Client: This site on a GYD family protein mixes charged lysines and glutamates with oily leucine and isoleucine side chains. How can a nanobody satisfy both kinds of chemistry?

The target is: MKYICLMKFRKKPTREMISQNLEWIEKDKKMGVKIDAIYWTLGRYDAVVIFDAPDEKTAMRMGLERAENLSAETMVAIPAEEARRLVE

The starting nanobody is: QVQLVESGGGLVQAGGSLRLSCAASGSISSIKLMGWYRQAPGKQRDFLAVIDKDGSANYADSVKGRFTISRDNAKNTAYLQMNSLKVEDTAVYYCAADDGSNNLGWYWGQGTQVTVSS

Predicted complex (target, then binder):
Amino acid sequence: MKYICLMKFRKKPTREMISQNLEWIEKDKKMGVKIDAIYWTLGRYDAVVIFDAPDEKTAMRMGLERAENLSAETMVAIPAEEARRLVE
Amino acid sequence: QVQLVESGGGLVQAGGSLRLSCAASGSISSIKLMGWYRQAPGKQRDFLAVIDKDGSANYADSVKGRFTISRDNAKNTAYLQMNSLKVEDTAVYYCAADDGSNNLGWYWGQGTQVTVSS
């Protein structure tokens, strides 16, 4: 299942926070998560992550693990070509 | 650069077994994780199993007890033993490998077709 996550930093990211997130990414891969893209962004949000996860519980756990340092809005997403078939 | 080549797919009757192999070549020293995914027609690619260099494995709930992932580190090869196959297991099966040098890279094989007939 495809997910898009919009994130804001609750505080200025530190080297320690970045290292912790890299460790979580490795754990997530072992649970079947595939990260397609990560962008740090200007404007209202600070980062966007596009990923696949096996289920919604895995996607939720990723957000809960990071909640102290990041607020996250995680959306279930369907590729545009698949979504178009729903209205054909 | 890493190349993955799957083999062992084919046609099998329901209740049967298949063993898939995935040989890795190229710049393989950075690979930590190897895994298997599948894609049925009209569906997204689904996670099946992943195995670390130390043999630690994790499985999707849908295949626990029927599928077993293993690896031979000396041959840089991962295996997927599939037992008690069902028609719903019909898909293209993809080998995957983690690029241990960065957090975005996955290498993918070309896929091997598995068809389970009733």

Consultant: Charges generally need partners or water, while oily groups need a snug fit. All structures and binding outcomes here are computed, not measured. Numbering is sequential along each chain, with no antibody scheme. The starting nanobody is our initial baseline, and it has no reliable modelled placement on the target.

Client: Does the first trial, N58->Y in CDR2 with D98->E and N103->Q in CDR3, improve binding?

Consultant: No, predicted binding declines. Neither design docks convincingly, so contacts cannot explain why, and no single edit can be blamed.

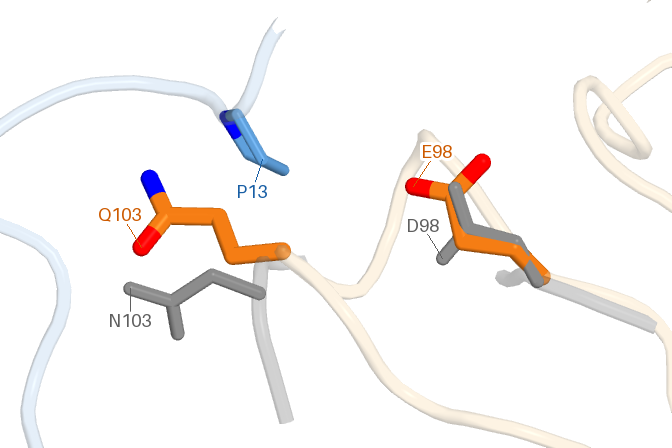
N103->Q and D98->E near target P13, with old side chains in gray, new ones in orange and target residues in blue. These views use one predicted model apiece and draw its polar contacts as dashes; the text follows the consensus of the predictions, so the two can differ.

Client: How does N103->A alone compare?

Consultant: It is predicted to bind more tightly. A credible complex appears, with binder A103 against target I25. A small nonpolar methyl probably suits this oily spot better than a polar amide. This becomes the baseline.

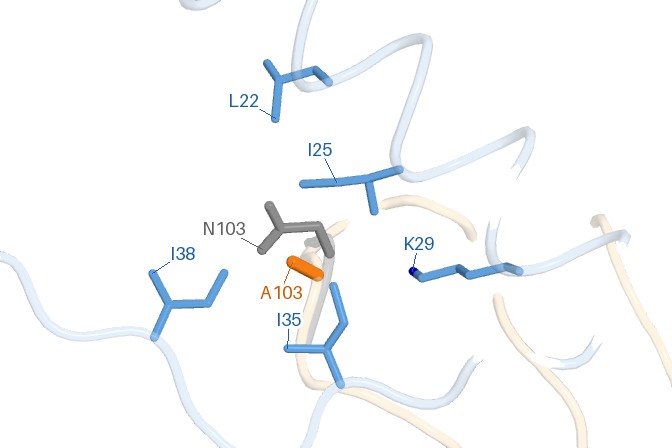
N103->A among target L22, I25, K29, I35 and I38.

Client: Is A57->P in CDR2 enhancing, neutral or detrimental?

Consultant: Neutral in the prediction. Neither residue keeps a consistent contact with the target, and the loop seems to tolerate the stiffer proline. The baseline keeps alanine.

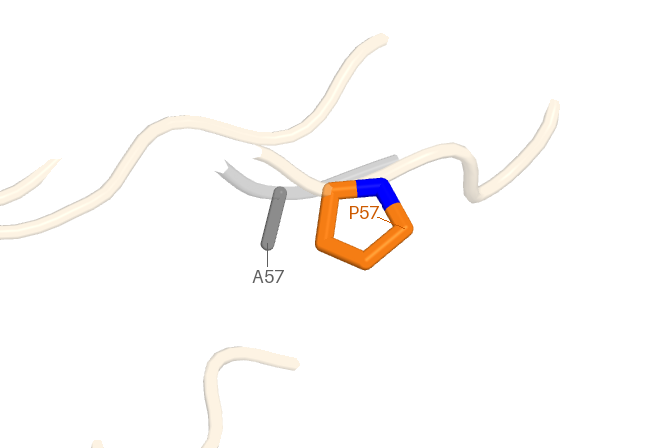
A57->P, with no target residue near enough to show.

Client: Does N58->I improve on the baseline?

Consultant: No, predicted binding falls sharply. Binder N58 hydrogen-bonds to the backbone of target K30. Isoleucine's side chain cannot do that, which may be why the complex becomes uncertain. N58 stays.

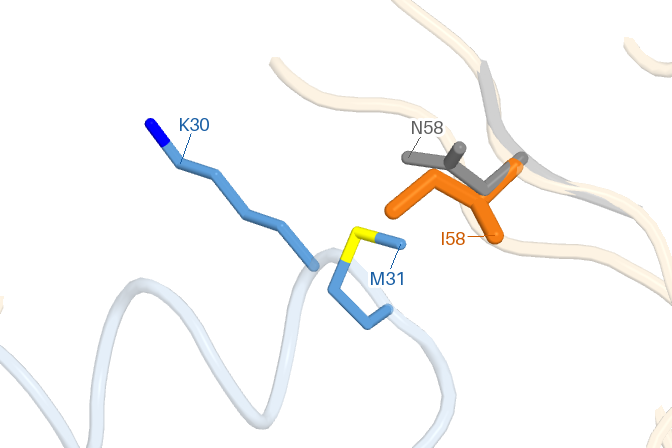
N58->I beside target K30 and M31.

Client: How does the variant with V50->A in CDR2 and G105->Y in CDR3 bind?

Consultant: More tightly, in the model. Binder A50 rests against target K30 as valine does, while Y105 adds a backbone hydrogen bond to target K29 where glycine has no lasting contact. Binder S56 gains hydrogen bonds to K30 and binder N58 packs against it, though binder F47 leaves target P54. The fit around the two lysines appears to improve, but I cannot divide the credit. Both edits enter the baseline.

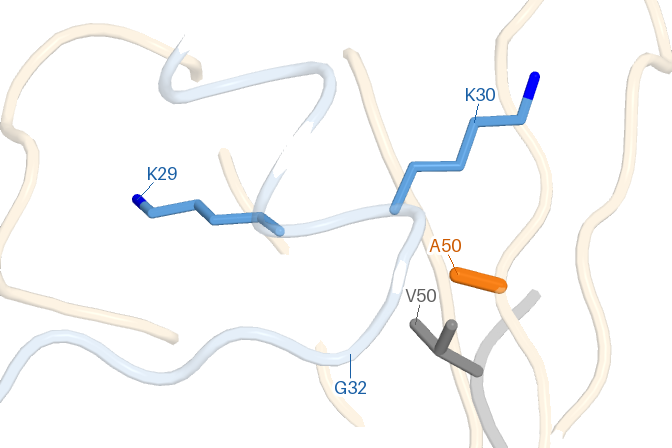
V50->A near target K29, K30 and G32.

Client: How would you classify A103->L?

Consultant: Strongly detrimental, as computed. Alanine sits against target I25, whereas leucine leaves no dependable binding arrangement. Since asparagine also fares worse than alanine, space may matter here as much as oiliness. A103 stays.

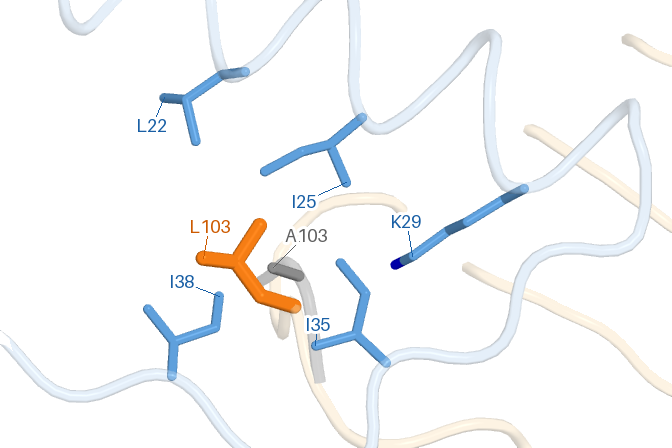
A103->L among target L22, I25, K29, I35 and I38.

Client: Is binding better with A50->V, D52->Q and N102->I together?

Consultant: No, it is predicted to be far weaker, with no trustworthy placement. In the baseline, binder A50 touches target K30, D52 in CDR2 forms a salt bridge with that lysine, and N102 in CDR3 makes a backbone hydrogen bond to target K29. Losing the salt bridge is a plausible cause, but this trial isolates nothing. All three edits are dropped.

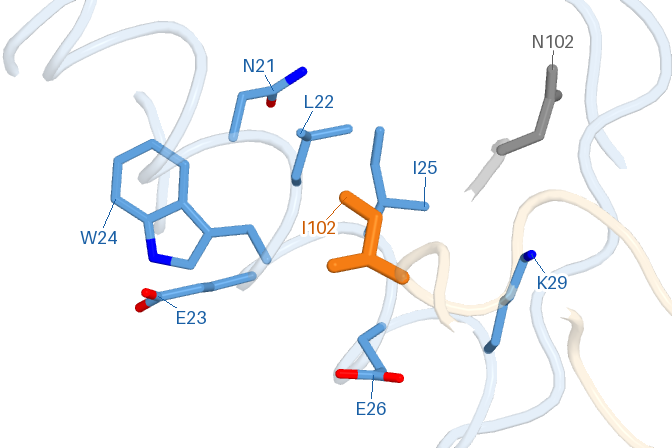
N102->I beside the target helix, including L22, I25, E26 and K29.

Client: How does L104->T in CDR3 compare?

Consultant: Its modelled binding is about equal. Leucine lies along target strand residues I35, D36, A37 and I38, and threonine keeps all but I38. A smaller, partly polar side chain apparently suffices. The baseline is unchanged.

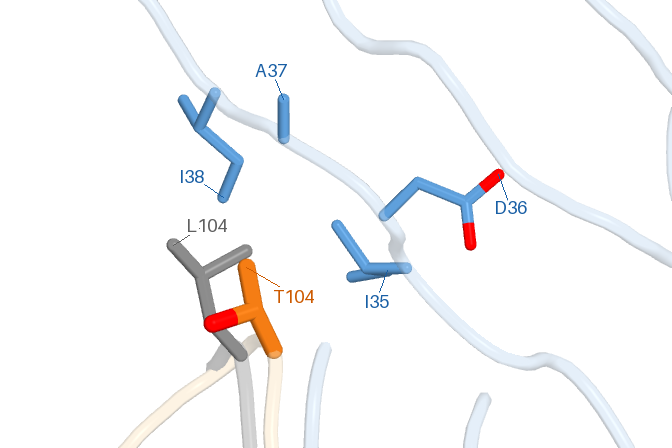
L104->T along target I35, D36, A37 and I38.

Client: What is the effect of D98->N?

Consultant: Highly detrimental in the prediction. Binder D98 packs against target K29 and forms a salt bridge with it, despite the like charge of target E26 nearby. Asparagine has a similar shape but no charge, and the docking becomes unreliable. I infer that attraction to K29 outweighs repulsion from E26. D98 stays.

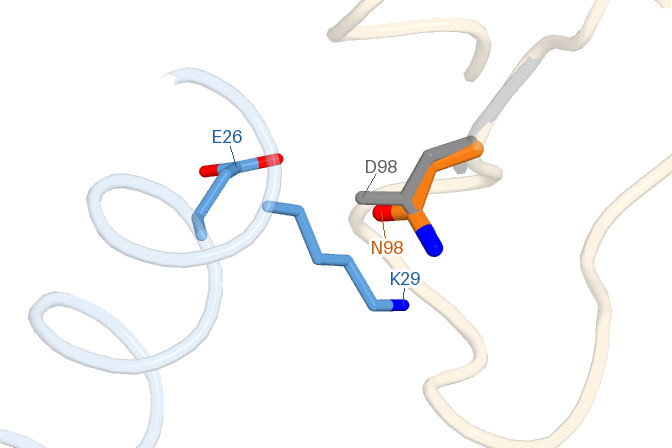
D98->N near target E26 and K29.

Client: Do S56->D, A57->P and L104->I together improve binding?

Consultant: Yes, predicted binding improves. Binder D56 keeps serine's backbone hydrogen bond to target K30 but loses the side-chain one, and P57 only grazes K30, as alanine does. Binder I104 contacts target I35, D36 and A37 but not I38, and binder Y105 loses its hydrogen bond to target K29. These contacts do not explain the gain. Extra negative charge near K30 might help, though no new salt bridge appears. All three join the baseline.

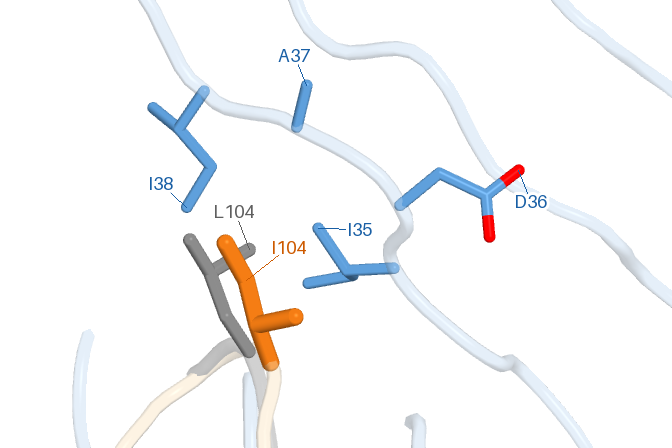
L104->I along target I35, D36, A37 and I38.

Client: How does the K53->R variant in CDR2 bind?

Consultant: Much as the baseline does, by prediction. Both side chains are positive, and neither engages the target consistently. The baseline keeps lysine.

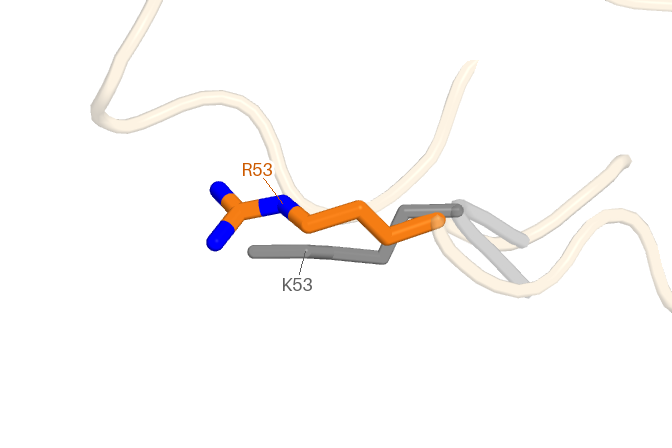
K53->R, with no target residue near enough to show.

Client: Where do you place L33->G in CDR1?

Consultant: As severely detrimental to computed affinity. Binder L33 packs against target K29 and K30, whose long hydrocarbon stems can provide a nonpolar surface. Glycine removes the side chain and may loosen the loop, and no convincing complex remains. L33 stays.

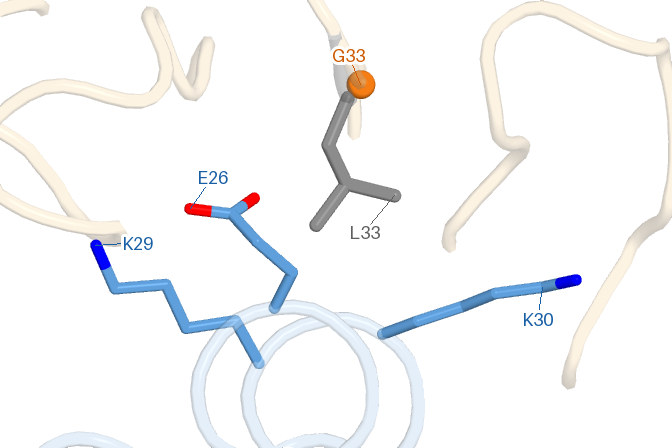
L33->G facing target E26, K29 and K30.

Client: And D98->Y, is that an improvement?

Consultant: No, predicted binding drops steeply and the placement is uncertain. Tyrosine adds bulk and cannot replace the salt bridge to target K29. Asparagine fares similarly, so lost charge is the simplest shared explanation. The edit is dropped.

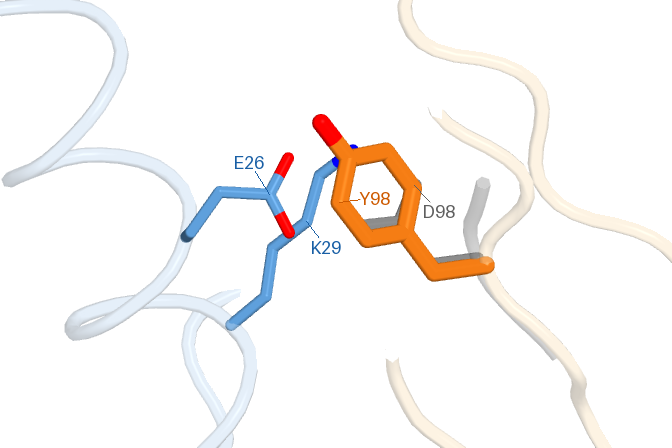
D98->Y near target E26 and K29.

Client: How does L33->Q with D56->S compare?

Consultant: It is expected to bind much more weakly. Neither binder L33's packing on target K29 and K30 nor binder D56's backbone bond to K30 can be confirmed in the uncertain model. Serine makes that bond in an earlier baseline, so I suspect the polar glutamine, though it is not tried alone. Neither edit is kept.

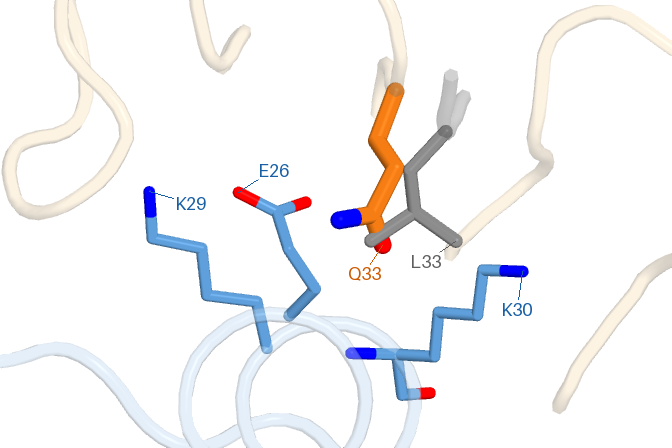
L33->Q facing target E26, K29 and K30.

Client: How do you classify L33->W with D52->Q?

Consultant: Very detrimental in the model, which finds no secure placement. Tryptophan may crowd target K29 and K30 where leucine fits, and glutamine cannot form binder D52's salt bridge to K30. Either could be responsible, and the baseline stands.

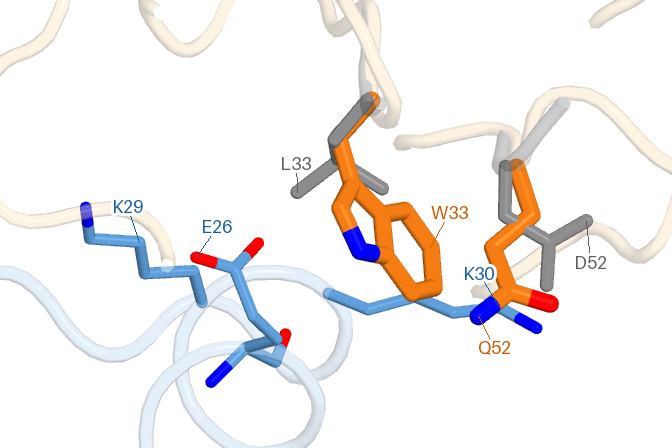
L33->W and D52->Q near target E26, K29 and K30.

Client: Does N102->D improve binding?

Consultant: Yes, predicted binding improves. Asparagine's backbone hydrogen bond to target K29 gives way to only a glancing contact. Elsewhere, binder L33 gains packing on target E26, and binder framework residue Y37 on target K34. Binder A103 shifts from target I25 to L22, while binder I104 leaves target D36. The benefit may come from this resettling, or from more negative charge near the lysines. The edit is kept.

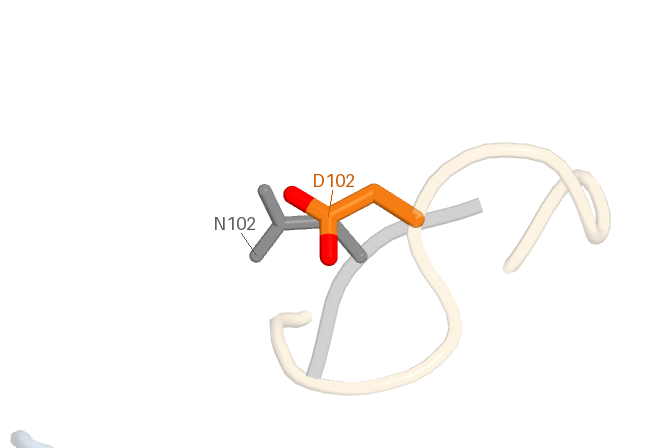
N102->D, with no target residue near enough to show.

Client: Which design is best overall?

Consultant: That last one, carrying V50->A, S56->D, A57->P, N102->D, N103->A, L104->I and G105->Y. It has a confidently modelled interface and far better predicted binding than the start.

Its sequence is: QVQLVESGGGLVQAGGSLRLSCAASGSISSIKLMGWYRQAPGKQRDFLAAIDKDGDPNYADSVKGRFTISRDNAKNTAYLQMNSLKVEDTAVYYCAADDGSDAIYWYWGQGTQVTVSS

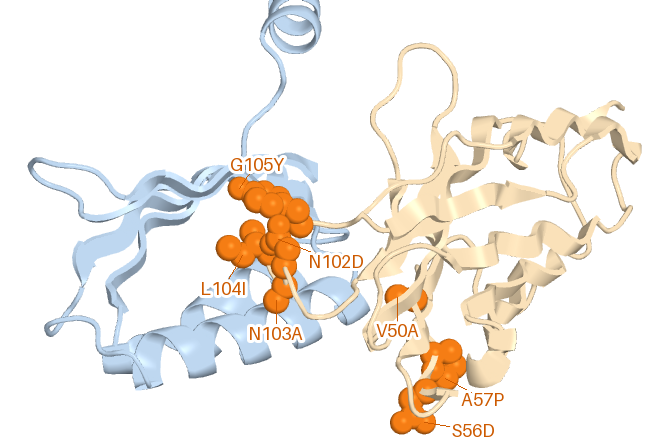
The whole final complex, with the target in pale blue, the binder in pale orange and side chains that differ from the start as orange spheres.

Client: So what does this target want from a binder?

Consultant: The predictions favor surrounding target K29 and K30 with both negative charge and nonpolar packing. Binder D98 pairs with K29 and D52 with K30, while L33 lies against both. Binder N58 hydrogen-bonds to the backbone of K30, and the backbones of binder D56, A103 and Y105 add bonds to these lysines. The evidence is most direct for D98, L33 and N58, since D52 is never edited alone.

They also favor a small alanine at binder 103 beside target L22, with binder I104 and Y105 covering target I35, although position 104 tolerates some variety. Around this core, binder K32 forms a salt bridge with target E26, F47 rests on target M31 and G32, and Y37, W106 and W108 pack against target K34, though no trial edits these residues. Binder positions 53 and 57 seem indifferent to the edits tried.

The predictions argue against neutralizing the aspartates that pair with the lysines, stripping away binder L33's side chain, replacing the amide at 58 with hydrocarbon, or adding bulk at 103.